The binder, a nanobody, covered a largely helical face of a bacterial YafQ family toxin from a type II toxin-antitoxin system. On that face, aromatic and aliphatic side chains lay between a lysine-bearing helix and a glutamate-rich one, with the N-terminal strand along the edge.

Target sequence: MLKPEFTGQFKKDYKRAVKRGCKPEKLEEVITLLCEEKPLPEKFRDHQLQNSRNYKGMRECHIEPDWLLIYRIEAERLVLELIRTGTHSDLF

Starting nanobody: QVQLQESGGGLVQAGGSLRLSCAASGSIFSKYAVTWYRQAPGKQREWVATMFLYNSTIYASSVEGRFTLSRDNAKNTVYLQMNSLKPEDTAVYYCNLYRRGRDYWGQGTQVTVSS

Computed backbone of the complex, before any changes:
């Protein structure tokens, strides 16, 4: 199992999403699946961000169509690093 | 089937403390995130705090520094320690577990903070 680690910016993003009416439990489900190293269902459209200058080598999935989670797995430390969450407009 | 039961609520004066418990049956809390919400009369249910795997936590700004989550895996229980309570903390407190597209809620426990 991976241990989740939150950046300071992710915590701000999380609070912002909740204040906007996003249901935090949907994000929590995805984080739990990632910590368990289970494949994400196709609806979450999980993929690697290869062409992003700010997020090179990181992954993105869609909690909702316009609610993104940007993360990185540090396998040698067994860590799920949670980088950003929010709308595409918030993050790009 | 997951069943959740909150306990530990009551009447307390401002500045006081309470410890809420959320006990689970039919599931193992150590594998899932557990969230606390609260709902005051006439208001929408408000997110309070979330405990993720490995005891990682995020708190709402209104409670950060005053509320602390902890977990006892042997008892399959998550605790919400509430210190420096204020009248605006008065609400019914609910714990929640979200699994496979379904929410599991307890019945709630009333917390009343008098001035």
């Amino acid at each position: 199992m991976l241990k989740p680690e939150f950046t300071g910016q992710f915590k701000k993003d999380y609070k912002r999403a909740v204040k906007r009416g996003c249901k935090p439990e949907k994000l929590e489900e995805v984080i739990t699946l990632l910590c368990e190293e289970k494949p994400l269902p196709e609806k979450f459209r999980d993929h690697q961000l290869q062409n992003s200058r700010n997020y090179k080598g990181m992954r993105e999935c869609h909690i909702e169509p316009d609610w993104l989670l940007i993360y990185r797995i540090e396998a040698e430390r067994l860590v799920l690093e949670l980088i950003r969450t929010g709308t595409h407009s918030d993050l790009f | 089937q997951v069943q959740l039961q909150e306990s530990g609520g009551g009447l307390v004066q401002a500045g006081g403390s309470l410890r809420l418990s959320c006990a689970a049956s039919g599931s193992i809390f150590s594998k899932y995130a557990v969230t606390w919400y609260r709902q005051a009369p006439g208001k929408q249910r408000e997110w309070v705090a979330t405990m993720f795997l490995y005891n990682s936590t995020i708190y709402a700004s209104s409670v950060e520094g005053r509320f602390t989550l902890s977990r006892d895996n042997a008892k399959n229980t998550v605790y919400l320690q509430m210190n420096s309570l204020k009248p605006e903390d008065t609400a019914v407190y609910y714990c929640n577990l979200y699994r496979r597209g379904r929410d599991y809620w307890g019945q709630g426990t009333q917390v009343t903070v008098s001035s």

Every structure and effect on binding here was predicted by computer, and none was measured. Numbering runs sequentially along each chain rather than by an antibody scheme. Each trial made swaps in the template, the best design up to that point.

## Trial 1: T35H

The binder's T35, in CDR1, hydrogen-bonded to target E28. T35H was predicted to destabilize the complex, and the template stood. Histidine reached target P24 but gave up the bond to E28, while binder Y37 and T50 lost theirs to target E25 and E28. The new contact probably did not repay those losses.

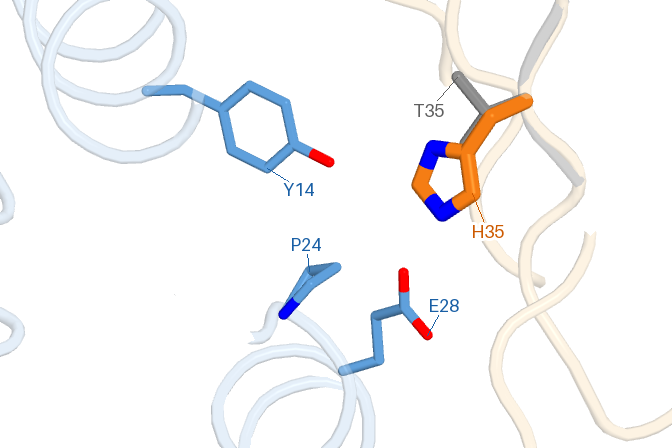
T35H near target Y14, P24 and E28, with the old binder laid onto the new pose, the old side chain gray, the new one orange and target residues blue. The close-ups each come from a single predicted structure, whose polar contacts are dashed; a bond that most other predictions lack is treated as absent in the text.

## Trial 2: T35F

The same threonine, with its bond to target E28, was swapped for phenylalanine. This made for a better predicted binder, which became the template. The ring lay across target P24, E25 and E28, and binder Y98 gained a hydrogen bond to target E29, although T50 let go of E28. A broad nonpolar ring apparently covered enough of the helix to outweigh the lost polar contacts.

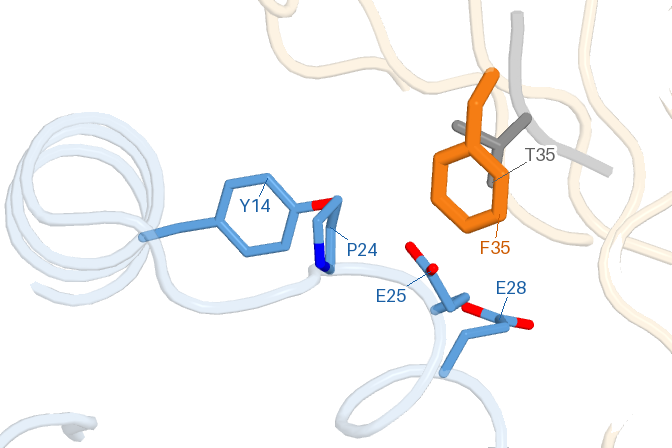
T35F beside target Y14, P24, E25 and E28.

## Trial 3: A33Q and Y54H

Binder A33 rested against target E28, and Y54, in CDR2, against target K3 and P4. With A33Q and Y54H, predicted affinity fell, and the pair was dropped. Q33 added a hydrogen bond to E28 and H54 kept the tyrosine's partners, while binder W47 lost target K15. These contacts did not clearly explain the decline.

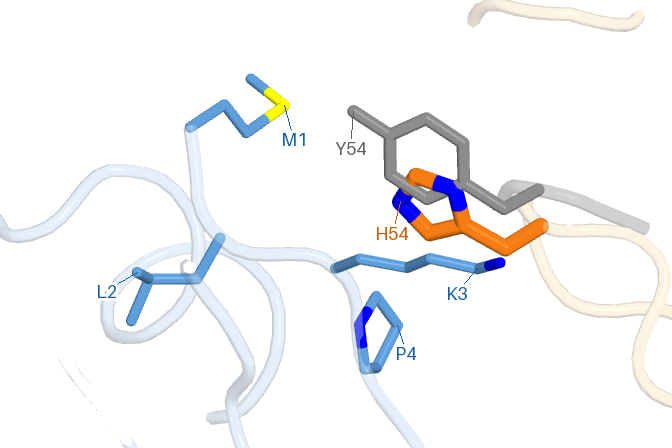
Y54H beside target M1, L2, K3 and P4.

## Trial 4: F52K

Binder F52 sat against the target's aromatic F6 and Y14. The computed effect of F52K on binding was strongly unfavorable, so phenylalanine stayed. The variant could not be placed reliably on the target, leaving its contacts unknown. Most likely this hydrophobic patch could not accommodate a charge in place of a ring.

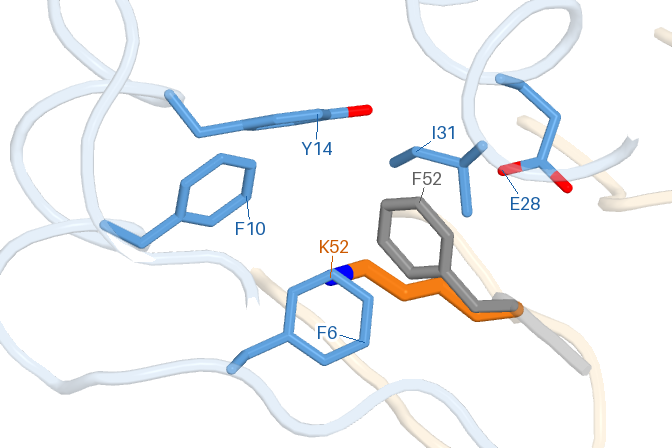
F52K, with the variant laid onto the earlier design's pose, among target F6, F10, Y14, E28 and I31.

## Trial 5: A33D and F35L

Binder A33 touched target E28, and F35 spanned P24, E25 and E28. Together, A33D and F35L greatly destabilized the modelled complex and were discarded. D33 put a negative charge beside E28, and L35 reached only P24. Repulsion and lost coverage were both plausible causes, but this trial could not separate them.

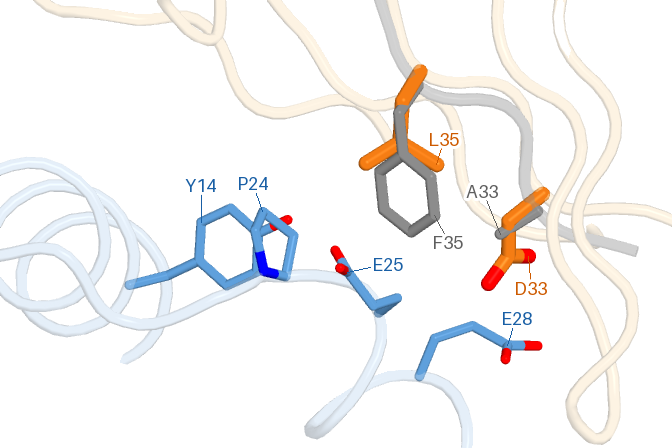
F35L and A33D with target Y14, P24, E25 and E28.

## Trial 6: D103N

In CDR3, the binder's D103 held its carboxylate close to that of target E25. D103N gave a better binder in the prediction and joined the template. Asparagine only grazed E25, and binder Y37 lost its hydrogen bond to that residue, so the gain probably came from relieving repulsion.

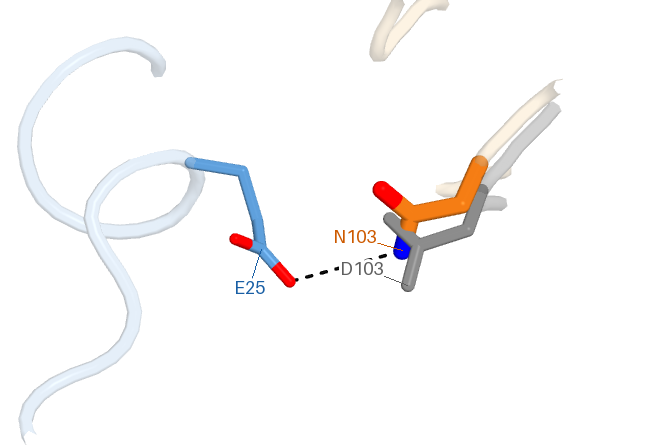
D103N next to target E25.

## Trial 7: F35E and Y98F

Binder F35 covered target P24, E25 and E28, while Y98 leaned on E25 and hydrogen-bonded to E29. F35E with Y98F lowered predicted affinity sharply, and neither was kept. E35 still touched P24 and E28 but brought its charge near E25 and E28. F98 stayed in contact without the hydrogen bond. Either change could have contributed.

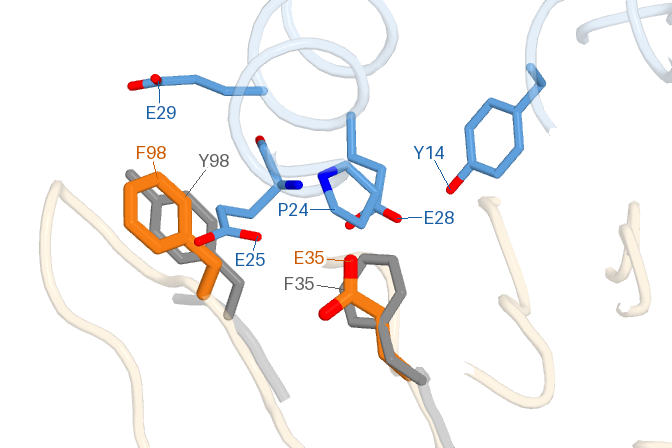
F35E and Y98F with target Y14, P24, E25, E28 and E29.

## Trial 8: L53R and S56E

Binder L53 only brushed target M1 and P4, and S56 lay against target F6. The predicted effect of L53R with S56E was favorable, and both were carried forward. R53 settled against target T32, while E56 kept F6 and formed a salt bridge with target K11. The longer, charged side chains seemed to suit these polar margins, though neither could be credited alone.

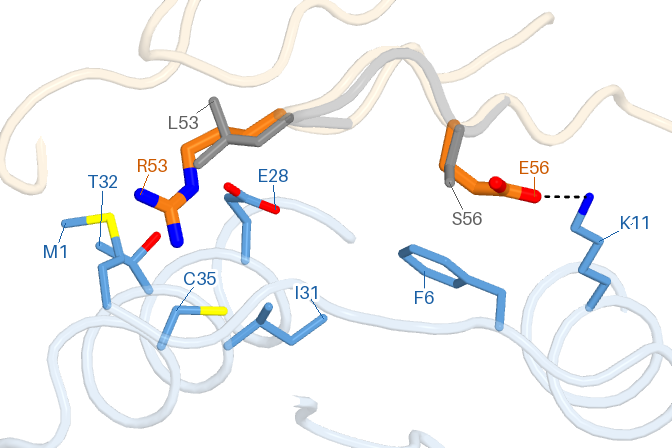
L53R and S56E with target M1, F6, K11, E28, I31, T32 and C35.

## Trial 9: N55L and R99L

Neither N55 nor R99 of the binder had a consistent target contact. Swapping both for leucine stabilized the modelled complex, giving a new template. L55 nestled among target P4, E5, F6 and L82, whereas L99 still had no steady partner. Binder F52 traded target F6 for E28 and I31, R53 gained a backbone hydrogen bond to E28, and E56 lost its bridge to K11. New hydrophobic contact with the strands was the likeliest explanation, but N55L was never tested alone.

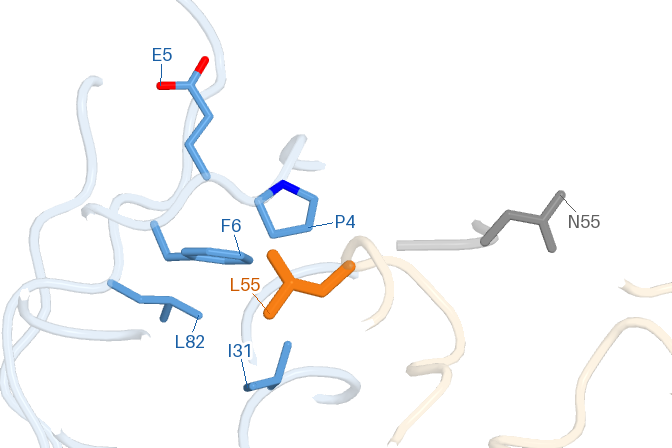
N55L, with the old binder laid onto the new pose, among target P4, E5, F6, I31 and L82.

## Trial 10: F52Y

Binder F52 now contacted target Y14, E28 and I31. F52Y made for a far worse predicted binder and was set aside. Tyrosine touched F6 instead of Y14, and binder R53 lost its backbone bond to target E28 and a salt bridge with E36. Binder E56 and T57 gained polar contacts with target K11. The added hydroxyl may have fitted the hydrophobic patch poorly and displaced the loop.

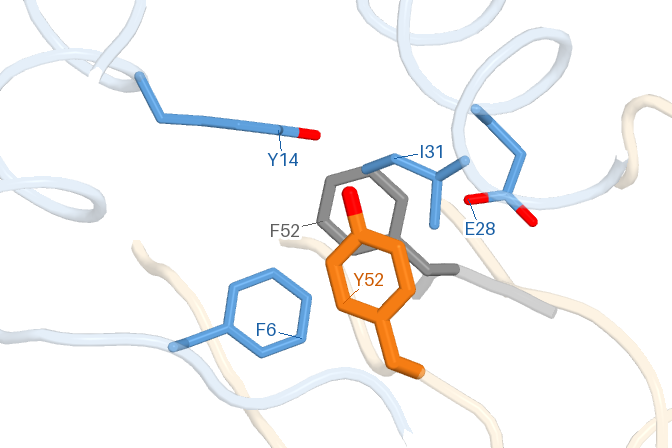
F52Y among target F6, Y14, E28 and I31.

## Trial 11: I58T and N103Y

Binder I58 lay against target F6, Y14 and K15, while N103 skimmed E25. With I58T and N103Y, expected affinity dropped, and the template stood. Y103 hydrogen-bonded to E25, but T58 held no steady contact and the binder shifted, parting its W47 from target Y14. Isoleucine may have anchored the pose, although the new tyrosine could also have moved it.

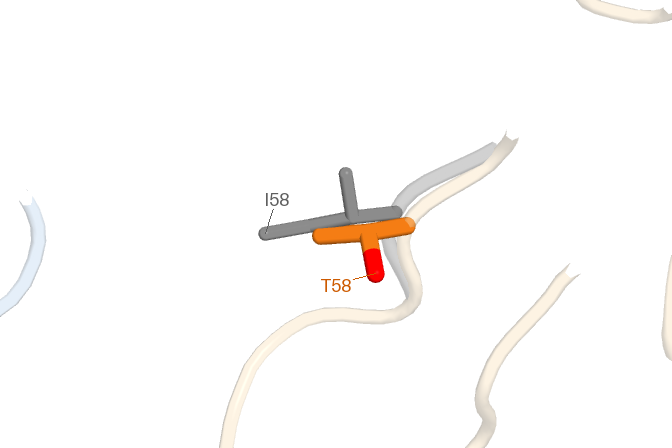
I58T, with the old binder laid onto the new pose and no target residue close enough to draw.

## Trial 12: F35L

Binder F35, here touching target P24 and E25, was swapped for leucine on its own. The computed effect was strongly unfavorable, and F35 remained. Leucine retained only P24, and in CDR2, F52, R53 and Y54 lost contacts with target I31, E28 and T32, respectively. The ring's reach probably helped seat the binder along this helix.

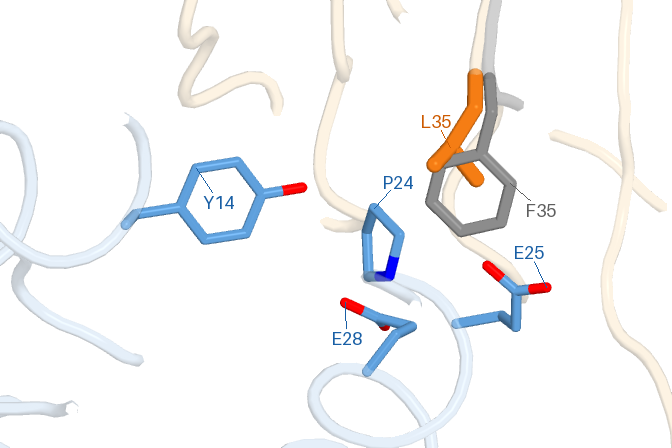
F35L beside target Y14, P24, E25 and E28.

## Trial 13: Y54F and Y98K

Binder Y54 touched target M1, P4, T32 and C35 and hydrogen-bonded to E36, while Y98 lay over E25 and E28. Y54F with Y98K was predicted to destabilize the complex severely and was not adopted. F54 lost T32 and E36, and K98 kept only E25, forming no salt bridge despite its acidic surroundings. The missing hydroxyl at 54, the missing ring at 98, or both may have been responsible.

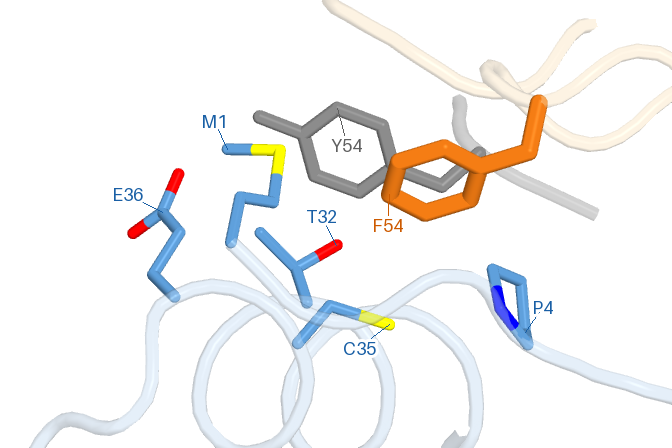
Y54F with target M1, P4, T32, C35 and E36.

## Trial 14: E56D

Binder E56 rested on target F6, and E56D shortened it by a methylene. The result was a much worse predicted binder, so the template was unchanged. D56 kept F6 and bridged to target K11, but binder F52 left E28 and I31 for F6, and R53 lost its backbone bond to E28. That rearrangement seemingly cost more than the bridge returned.

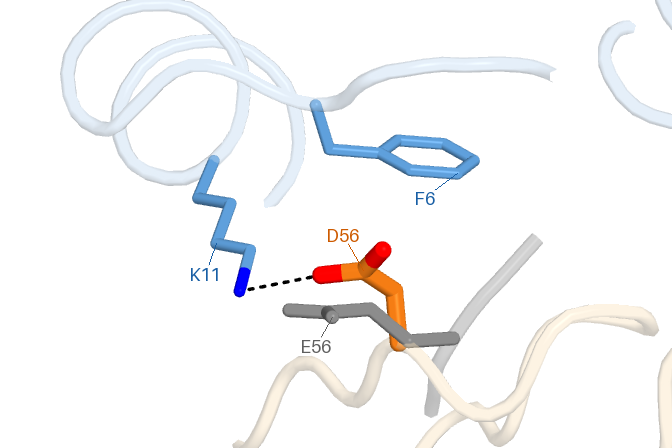
E56D beside target F6 and K11.

## Trial 15: F35T and R53V

Binder F35 contacted target P24 and E25, and R53 had its backbone bond to E28 and salt bridge with E36. F35T with R53V lowered predicted affinity, and both were dropped. T35 scarcely reached P24, and V53 kept the backbone bond but could not pair with E36. Either loss might have accounted for the decline.

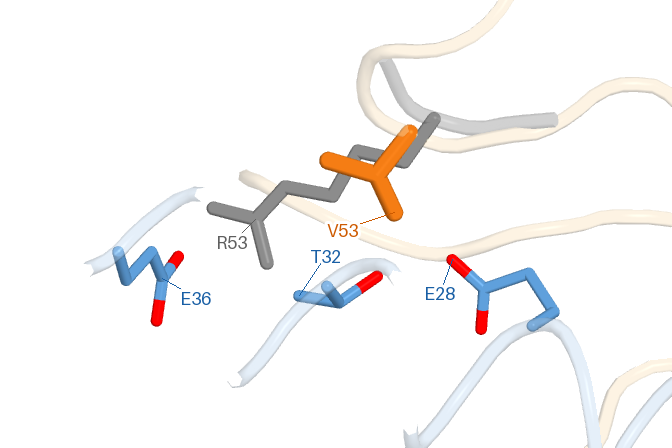
R53V with target E28, T32 and E36.

## Trial 16: E56D and T57D

Binder E56 lay on target F6, and T57 had no regular partner. Making both aspartate had a favorable computed effect, and the pair entered the template. D56 stayed on F6, which D57 only grazed. Binder F35 gained target E28, R53 gained T32, and N103 hydrogen-bonded to E25, while Y98 lost E28. Since E56D alone had fared badly, T57D made the difference in this setting. Its own contacts did not explain why, though it may have altered how the loop sat.

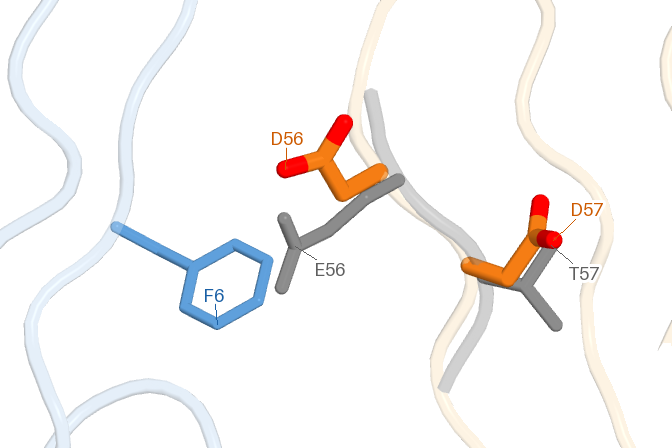
E56D and T57D next to target F6.

## Trial 17: A33T

Binder A33 still sat against target E28. A33T destabilized the predicted complex, and alanine stayed. Threonine hydrogen-bonded to E28, but binder F52 lost that residue, and R53 and Y54 lost target T32. A larger side chain probably crowded this spot, which would also fit the variants carrying glutamine or aspartate here.

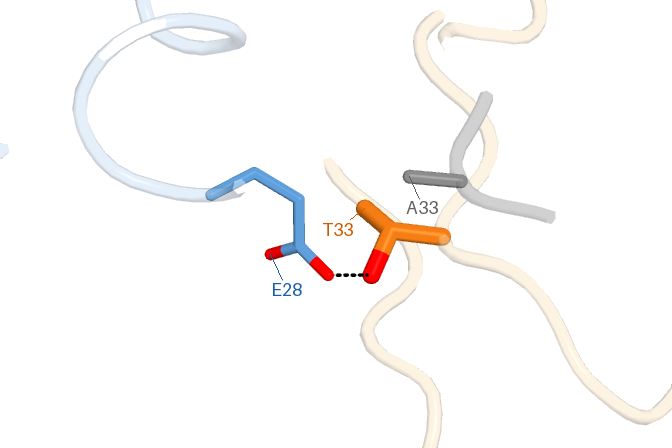
A33T next to target E28.

## What this target wants

The best design was the template from trial 16, predicted to bind far better than the start. It carried T35F, L53R, N55L, S56D, T57D, R99L and D103N.

Final sequence: QVQLQESGGGLVQAGGSLRLSCAASGSIFSKYAVFWYRQAPGKQREWVATMFRYLDDIYASSVEGRFTLSRDNAKNTVYLQMNSLKPEDTAVYYCNLYLRGRNYWGQGTQVTVSS

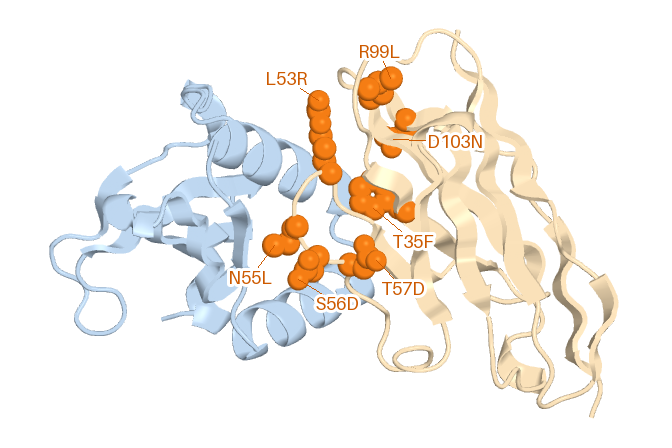
The whole final complex, with the target pale blue, the binder pale orange and side chains that differ from the start as orange spheres.

The predictions favored a hydrophobic center: phenylalanine at binder position 35 over target P24, E25 and E28, and another at 52 against Y14, E28 and I31. Around it, binder L55 covered the strands, I58 lay on target F6, Y14 and K15, and the unvaried W47 met Y14, K15 and V18. Position 33 did best as a small alanine.

At the rim, they favored polar groups matched to the target's charges. Binder R53 and Y54 engaged target E36, Y98 bonded to E29, and a neutral N103 to E25, while framework E64 paired with K11 and K15. Aspartate at 56 was favored only alongside aspartate at 57. Several of these preferences, including those at 53, 54, 55, 58 and 98, rested on paired swaps.

The predictions argued against acidic side chains facing target E25 and E28, lysine or tyrosine at binder position 52, a smaller residue at 35, and extra bulk at 33. A new hydrogen bond or salt bridge seldom helped when the surrounding packing was lost with it.